# Fitting a nanobody to a fungal glutaredoxin-domain protein

The target was a glutaredoxin domain-containing protein from leotiomyceta, a group of fungi. Its site spanned helices, strands and a short loop. All structures and binding outcomes here were computed, and none was measured in an experiment.

Target sequence: MGSSLSTPKNDPQVEAHIQRLVAENPVIAFTKVTCPYCASTKLILKQKRVQHVCIDVDITSGGSALHHTLKQMTGQRTVPCIFINGQRIGGNSELRALKKSGELDKMLESVPRTADHVG

Starting nanobody: QVQLVESGGGLVQAGGSLKVSCAASGRTIRNYFLAWFRQAPGKEREFVSGIDDKGSTYYADSVKGRFTISRDNTKNTVSLQMDSLKPEDTAVYYCAAALSEFVTSFDAESFLYWGQGTQVTVSS

Computed backbone of the complex, before any changes:
Amino acid sequence: MGSSLSTPKNDPQVEAHIQRLVAENPVIAFTKVTCPYCASTKLILKQKRVQHVCIDVDITSGGSALHHTLKQMTGQRTVPCIFINGQRIGGNSELRALKKSGELDKMLESVPRTADHVG
Amino acid sequence: QVQLVESGGGLVQAGGSLKVSCAASGRTIRNYFLAWFRQAPGKEREFVSGIDDKGSTYYADSVKGRFTISRDNTKNTVSLQMDSLKPEDTAVYYCAAALSEFVTSFDAESFLYWGQGTQVTVSS
Repeated sequence: MGSSLSTPKNDPQVEAHIQRLVAENPVIAFTKVTCPYCASTKLILKQKRVQHVCIDVDITSGGSALHHTLKQMTGQRTVPCIFINGQRIGGNSELRALKKSGELDKMLESVPRTADHVG
Repeated sequence: QVQLVESGGGLVQAGGSLKVSCAASGRTIRNYFLAWFRQAPGKEREFVSGIDDKGSTYYADSVKGRFTISRDNTKNTVSLQMDSLKPEDTAVYYCAAALSEFVTSFDAESFLYWGQGTQVTVSS
């Protein structure tokens, strides 16, 4: 039992799950409910009216192992960790820079819009 | 979400050439690492060739100098030109895809999407 200290960090099933999440969701952010930068990211994505997923790793079952594995896979230790069309763009400051330059709208052109409802 | 369909397999004599192609649908392959694997009867799937989102190419030692991988992001396709074919190249050839951000090895388990395969048979 001498090397159990590293096992959760390299679980191939968690790695595959993360890849599936990113591949199947054109806009996805890994977030925490307690993070003000994550709140800013969520607002920007809502205002763009594109389909998106936010996974709050601090409250999701298995979220700690998911976040630990995500850090190992990407080298990004902070939230939000944002992906668009399978490409990691970074965190909130990178998202805001893309918005300011107009590049965010270009990246989102292929992303399905949220439905326009009277609700 | 990405569906992969191979085509172009067939029977060819040793020393001949064949091109297999893989068409992707559902999403653009622009940010994907695309690969060809092959599986001979009774053997495990083995990596043959890959091409990343920036166009860098990778080849198994057994096919270097004989096979050429290419991609066309506009047509959403990846192709493998196979020259100087040998009977040992006989296999079902599979197209596979994984997000380039996450590819760390060429093991089959690293790939998320797979085609159904196309048979290549090299007769002597």

Numbering is sequential along each chain, with no antibody scheme. Initially, CDR3 made most of the contacts, with the binder's Leu99 lying against the target's Gln19, Val22, Ala23 and Gly86. Every substitution was in the nanobody, and each design was built on and compared with the best so far, called the reference.

## 1. L112I

Leu112 in CDR3 rested against the target's Gln19 and Arg20. With isoleucine there, predicted affinity was higher, and this became the reference. Ile112 kept both contacts, while the binder's Ser110 gained a backbone hydrogen bond to Gln19 and its Asn31 reached the target's Gln87. The branching may have subtly reseated the loop.

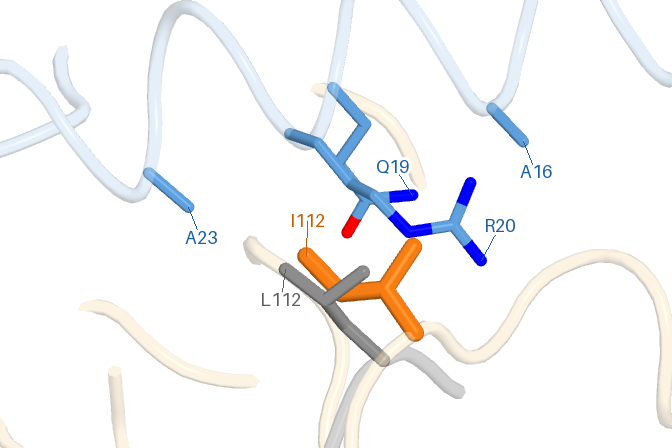
L112I beside the target's Gln19 and Arg20, with the old side chain gray, the new one orange and target residues blue. Dashes in these pictures mark polar contacts in a single prediction; the text goes by what most predictions agree on, which may be fewer bonds.

## 2. E101D and F102L

In CDR3, Glu101 formed a salt bridge with the target's Arg88, and Phe102 lay against its Gln19, Val22, Met73 and Phe83. The pair was predicted to be beneficial and was carried forward.

Asp101 hydrogen-bonded to Arg88's backbone instead, and Leu102 kept all four partners. The binder's Arg27 traded contact with the target's Pro26 for a hydrogen bond to Ala23's backbone, and its Thr104 gained one to the target's Glu15. Smaller side chains may have let the loop settle closer.

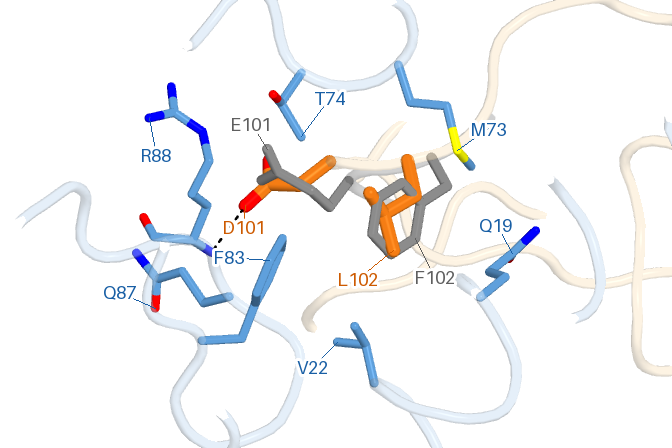
E101D and F102L near the target's Val22, Met73, Phe83 and Arg88.

## 3. R30I

Arg30 in CDR1 had no persistent target contact. The substitution was predicted to be neutral and was not kept. Isoleucine made no lasting contact either, which probably explained the tolerance.

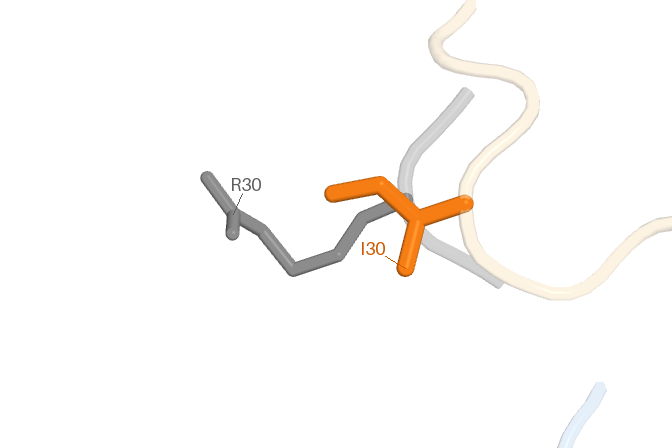
R30I, with no target residue near enough to draw.

## 4. I29L, Y32F, F106L and I112L

Ile112 touched the target's Ala16, Gln19 and Arg20, Tyr32 grazed its Ala23, and Ile29 and Phe106 had no regular partners. This design ranked about level with the reference, which stayed. Leu112 lost only Ala16, and the other three made no sustained contact, so the interface changed little.

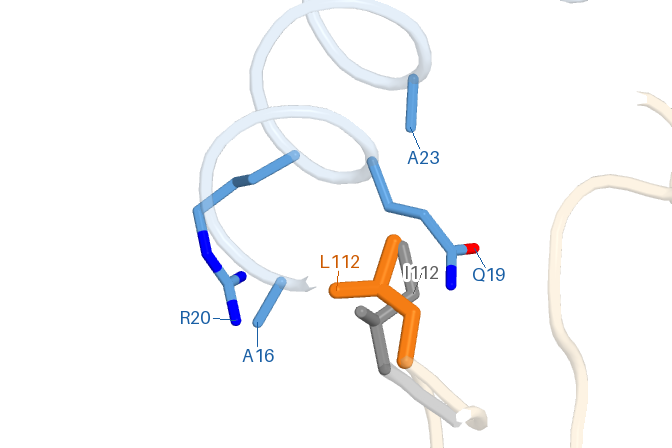
I112L beside the target's Ala16, Gln19 and Arg20.

## 5. L102N and E109D

Leu102 sat in the target's Val22, Met73 and Phe83 patch, and Glu109 leaned on its Pro12. Predicted affinity was far lower, and no reliable binding pose emerged. Placing a polar amide against hydrophobic side chains was a plausible cause, although shortening residue 109 could have contributed.

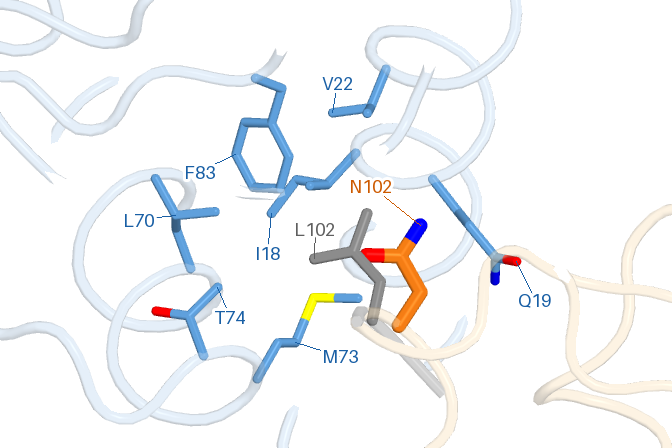
L102N, overlaid on the earlier pose, near the target's Val22, Met73 and Phe83.

## 6. L102F and S110A

Leu102 occupied that same patch, and Ser110's backbone hydrogen-bonded to the target's Gln19. The design ranked lower. Ala110 preserved the bond and Phe102 also reached the target's Ile18, but the binder's Thr104 lost the target's Glu15 and Met73. The larger ring may have displaced that stretch of CDR3, though its effect was not isolated.

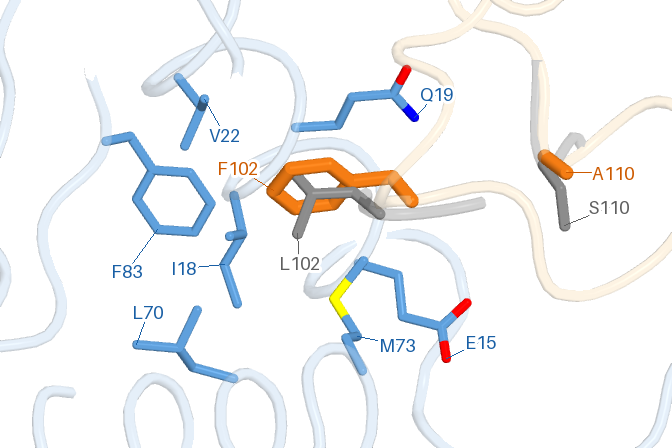
L102F and S110A near the target's Glu15, Gln19 and Met73.

## 7. Y32F, D53N, V103L and I112L

Tyr32 brushed the target's Ala23, and Ile112 met its Ala16, Gln19 and Arg20. Asp53 in CDR2 and Val103 in CDR3 had no consistent contacts. Predicted affinity was higher, and all four substitutions entered the reference.

Leu112 retained Gln19 and Arg20, while the other three formed no stable contacts, leaving the gain unexplained. Y32F and I112L had also appeared in the neutral design 4, hinting at D53N or V103L without establishing either.

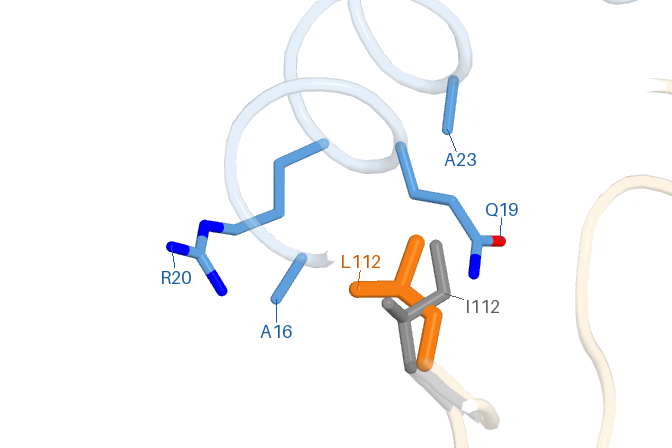
I112L alongside the target's Ala16, Gln19, Arg20 and Ala23.

## 8. A98H, D101Y, L102Y and S110T

Ala98 skimmed the target's Gln19, and Ser110 hydrogen-bonded to it. Asp101 held the target's Arg88, while Leu102 nestled among its Ile18, Gln19, Val22, Met73 and Phe83. The combination was predicted to be strongly deleterious, and no dependable pose was found. Four larger side chains may have crowded the interface.

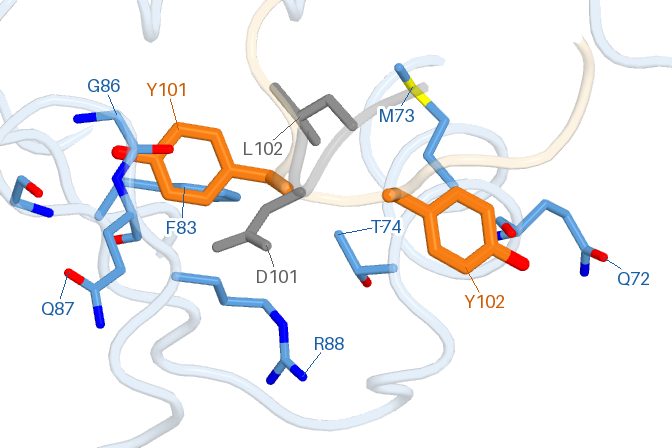
D101Y and L102Y, superimposed on the earlier pose, near the target's Met73, Phe83 and Arg88.

## 9. I29L

Ile29 in CDR1 did not steadily engage the target. Predicted affinity was essentially unchanged, and the reference stood. Leucine was similarly uninvolved, as suited a conservative swap outside the interface.

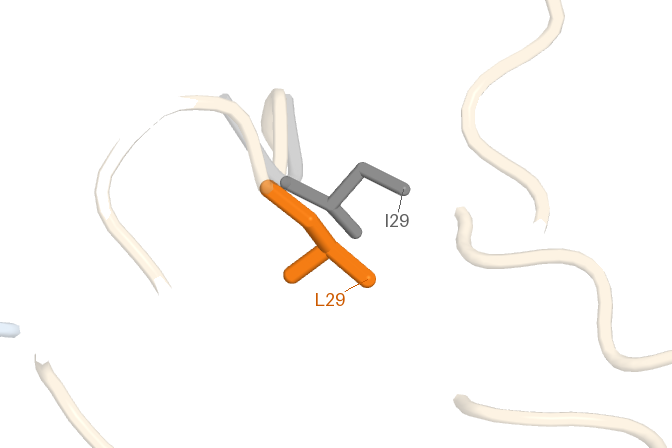
I29L, with no target residue within drawing range.

## 10. K54R

Lys54 in CDR2 lacked a regular target partner. Arginine was predicted to be harmless but no improvement, and was not retained. It preserved the positive charge and found no partner either.

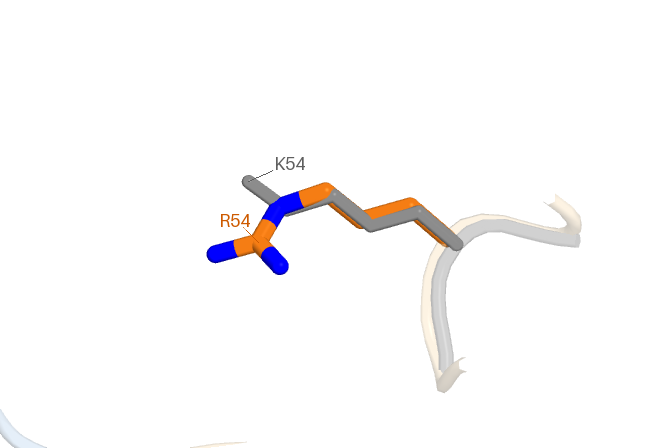
K54R, too far from the target for any of its residues to appear.

## 11. A98H, L99I, D101I and S110R

Leu99 lay on the target's Val22, Ala23 and Gly86, and both it and Ser110 made backbone hydrogen bonds to Gln19. Ala98 grazed Gln19, and Asp101 bonded to Arg88. The design ranked far lower, without a trustworthy pose. Isoleucine could not supply Asp101's side-chain hydrogen bond, and the added bulk around Gln19 may also have interfered.

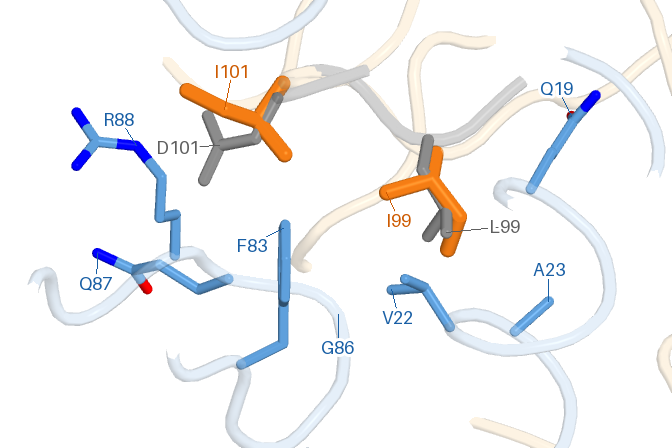
L99I and D101I near the target's Val22, Ala23, Gly86 and Arg88.

## 12. R27P, N31D, L99I and D101E

Arg27, Asn31 and Asp101 hydrogen-bonded to the target's backbone at Ala23, Asn85 and Arg88, respectively, and Leu99 touched its Val22, Ala23 and Gly86. Together, the substitutions were predicted to be very harmful.

All three hydrogen bonds disappeared, and Ile99 lost Gly86. Pro27 has no hydrogen-bond donor, and Asp31 lacks asparagine's side-chain donor. Glu101 restored the salt bridge to Arg88, which apparently could not offset these losses.

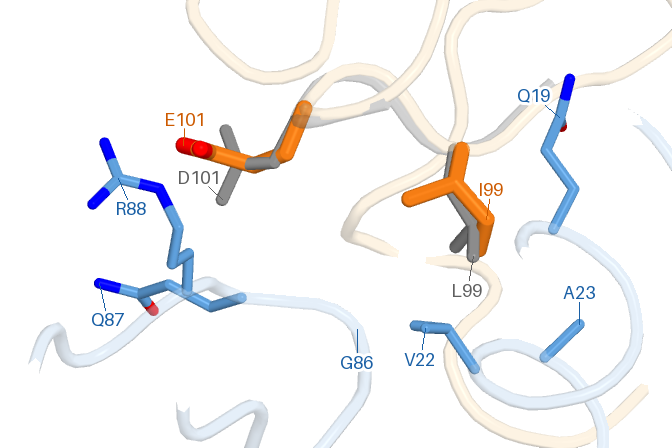
L99I and D101E beside the target's Ala23, Gly86, Gln87 and Arg88.

## 13. R30T, D101T, D107Y and L112W

Asp101 bonded to the target's Arg88, Leu112 rested on its Gln19 and Arg20, Arg30 just reached its Gln87, and Asp107 had no lasting partner. Predicted affinity fell sharply, and the pose was uncertain. Threonine may have been too short for Arg88, or tryptophan too bulky against the helix.

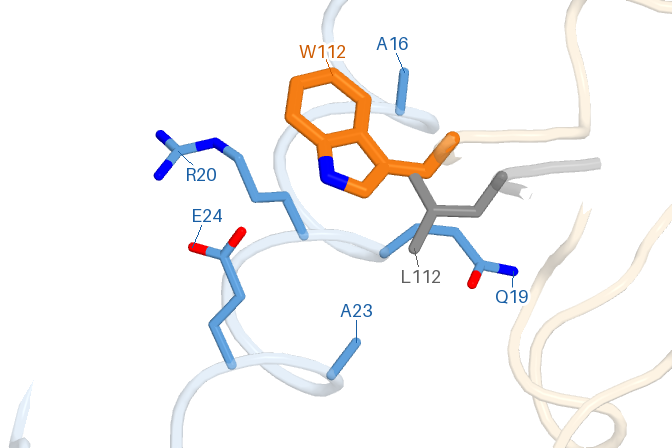
L112W near the target's Gln19, Arg20 and Ala23.

## 14. R27L, L102I, D107N and L112Y

Arg27 bonded to the target's Ala23, Leu102 filled the hydrophobic patch, and Leu112 met the target's Gln19 and Arg20. Asp107 had no persistent contact. This design ranked much lower and yielded no credible pose. Losing arginine's donors, reshaping residue 102 or enlarging residue 112 could each have mattered.

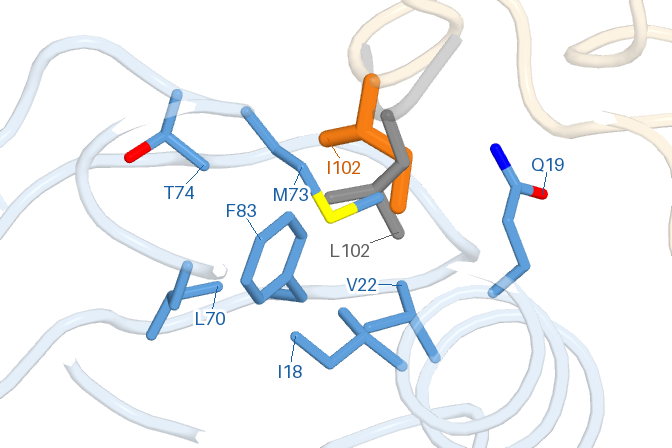
L102I among the target's Ile18, Val22, Met73 and Phe83.

## 15. L99G, L102F, S110N and L112F

All four original residues contacted the target's Gln19, with Leu99 and Leu102 also flanking its Val22. The set was predicted to be severely deleterious, leaving no well-defined pose. Glycine removed a packing side chain and probably loosened CDR3, while two aromatic rings may have added crowding.

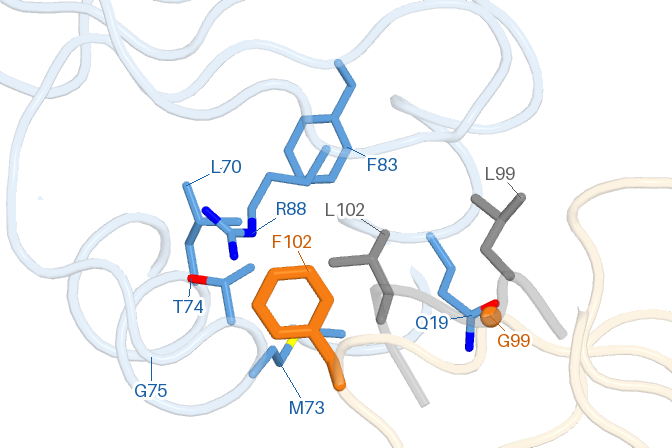
L99G and L102F, placed on the earlier pose, near the target's Gln19, Met73 and Phe83.

## What the target wants

Design 7 was the best overall. It ranked far above the start and had a confidently predicted interface. Its net substitutions were Y32F, D53N, E101D, F102L and V103L.

Final nanobody: QVQLVESGGGLVQAGGSLKVSCAASGRTIRNFFLAWFRQAPGKEREFVSGIDNKGSTYYADSVKGRFTISRDNTKNTVSLQMDSLKPEDTAVYYCAAALSDLLTSFDAESFLYWGQGTQVTVSS

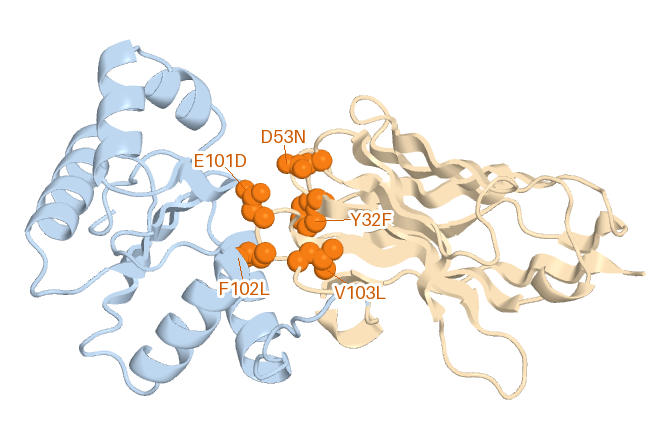
The final complex, with the target pale blue, the binder pale orange and side chains changed from the start as orange spheres.

The predictions favor medium-sized aliphatic side chains at the binder's core contacts: Leu102 in the target's Ile18, Val22, Met73 and Phe83 patch, Leu99 over Val22, Ala23 and Gly86, and leucine or isoleucine at 112 against Gln19 and Arg20.

Around these, they favor keeping the hydrogen bonds. The binder's Arg27, Asn31 and Asp101 reached the target's backbone at Ala23, Asn85 and Arg88, its Thr104 reached Glu15, and the backbones of Leu99 and Ser110 held Gln19.

They disfavor polar or aromatic residues at 102, aromatics at 112, and replacing Leu99 or the CDR1 donors. Those warnings all come from combined substitutions, so individual blame remains uncertain. Single swaps at positions 29, 30 and 54 made little predicted difference.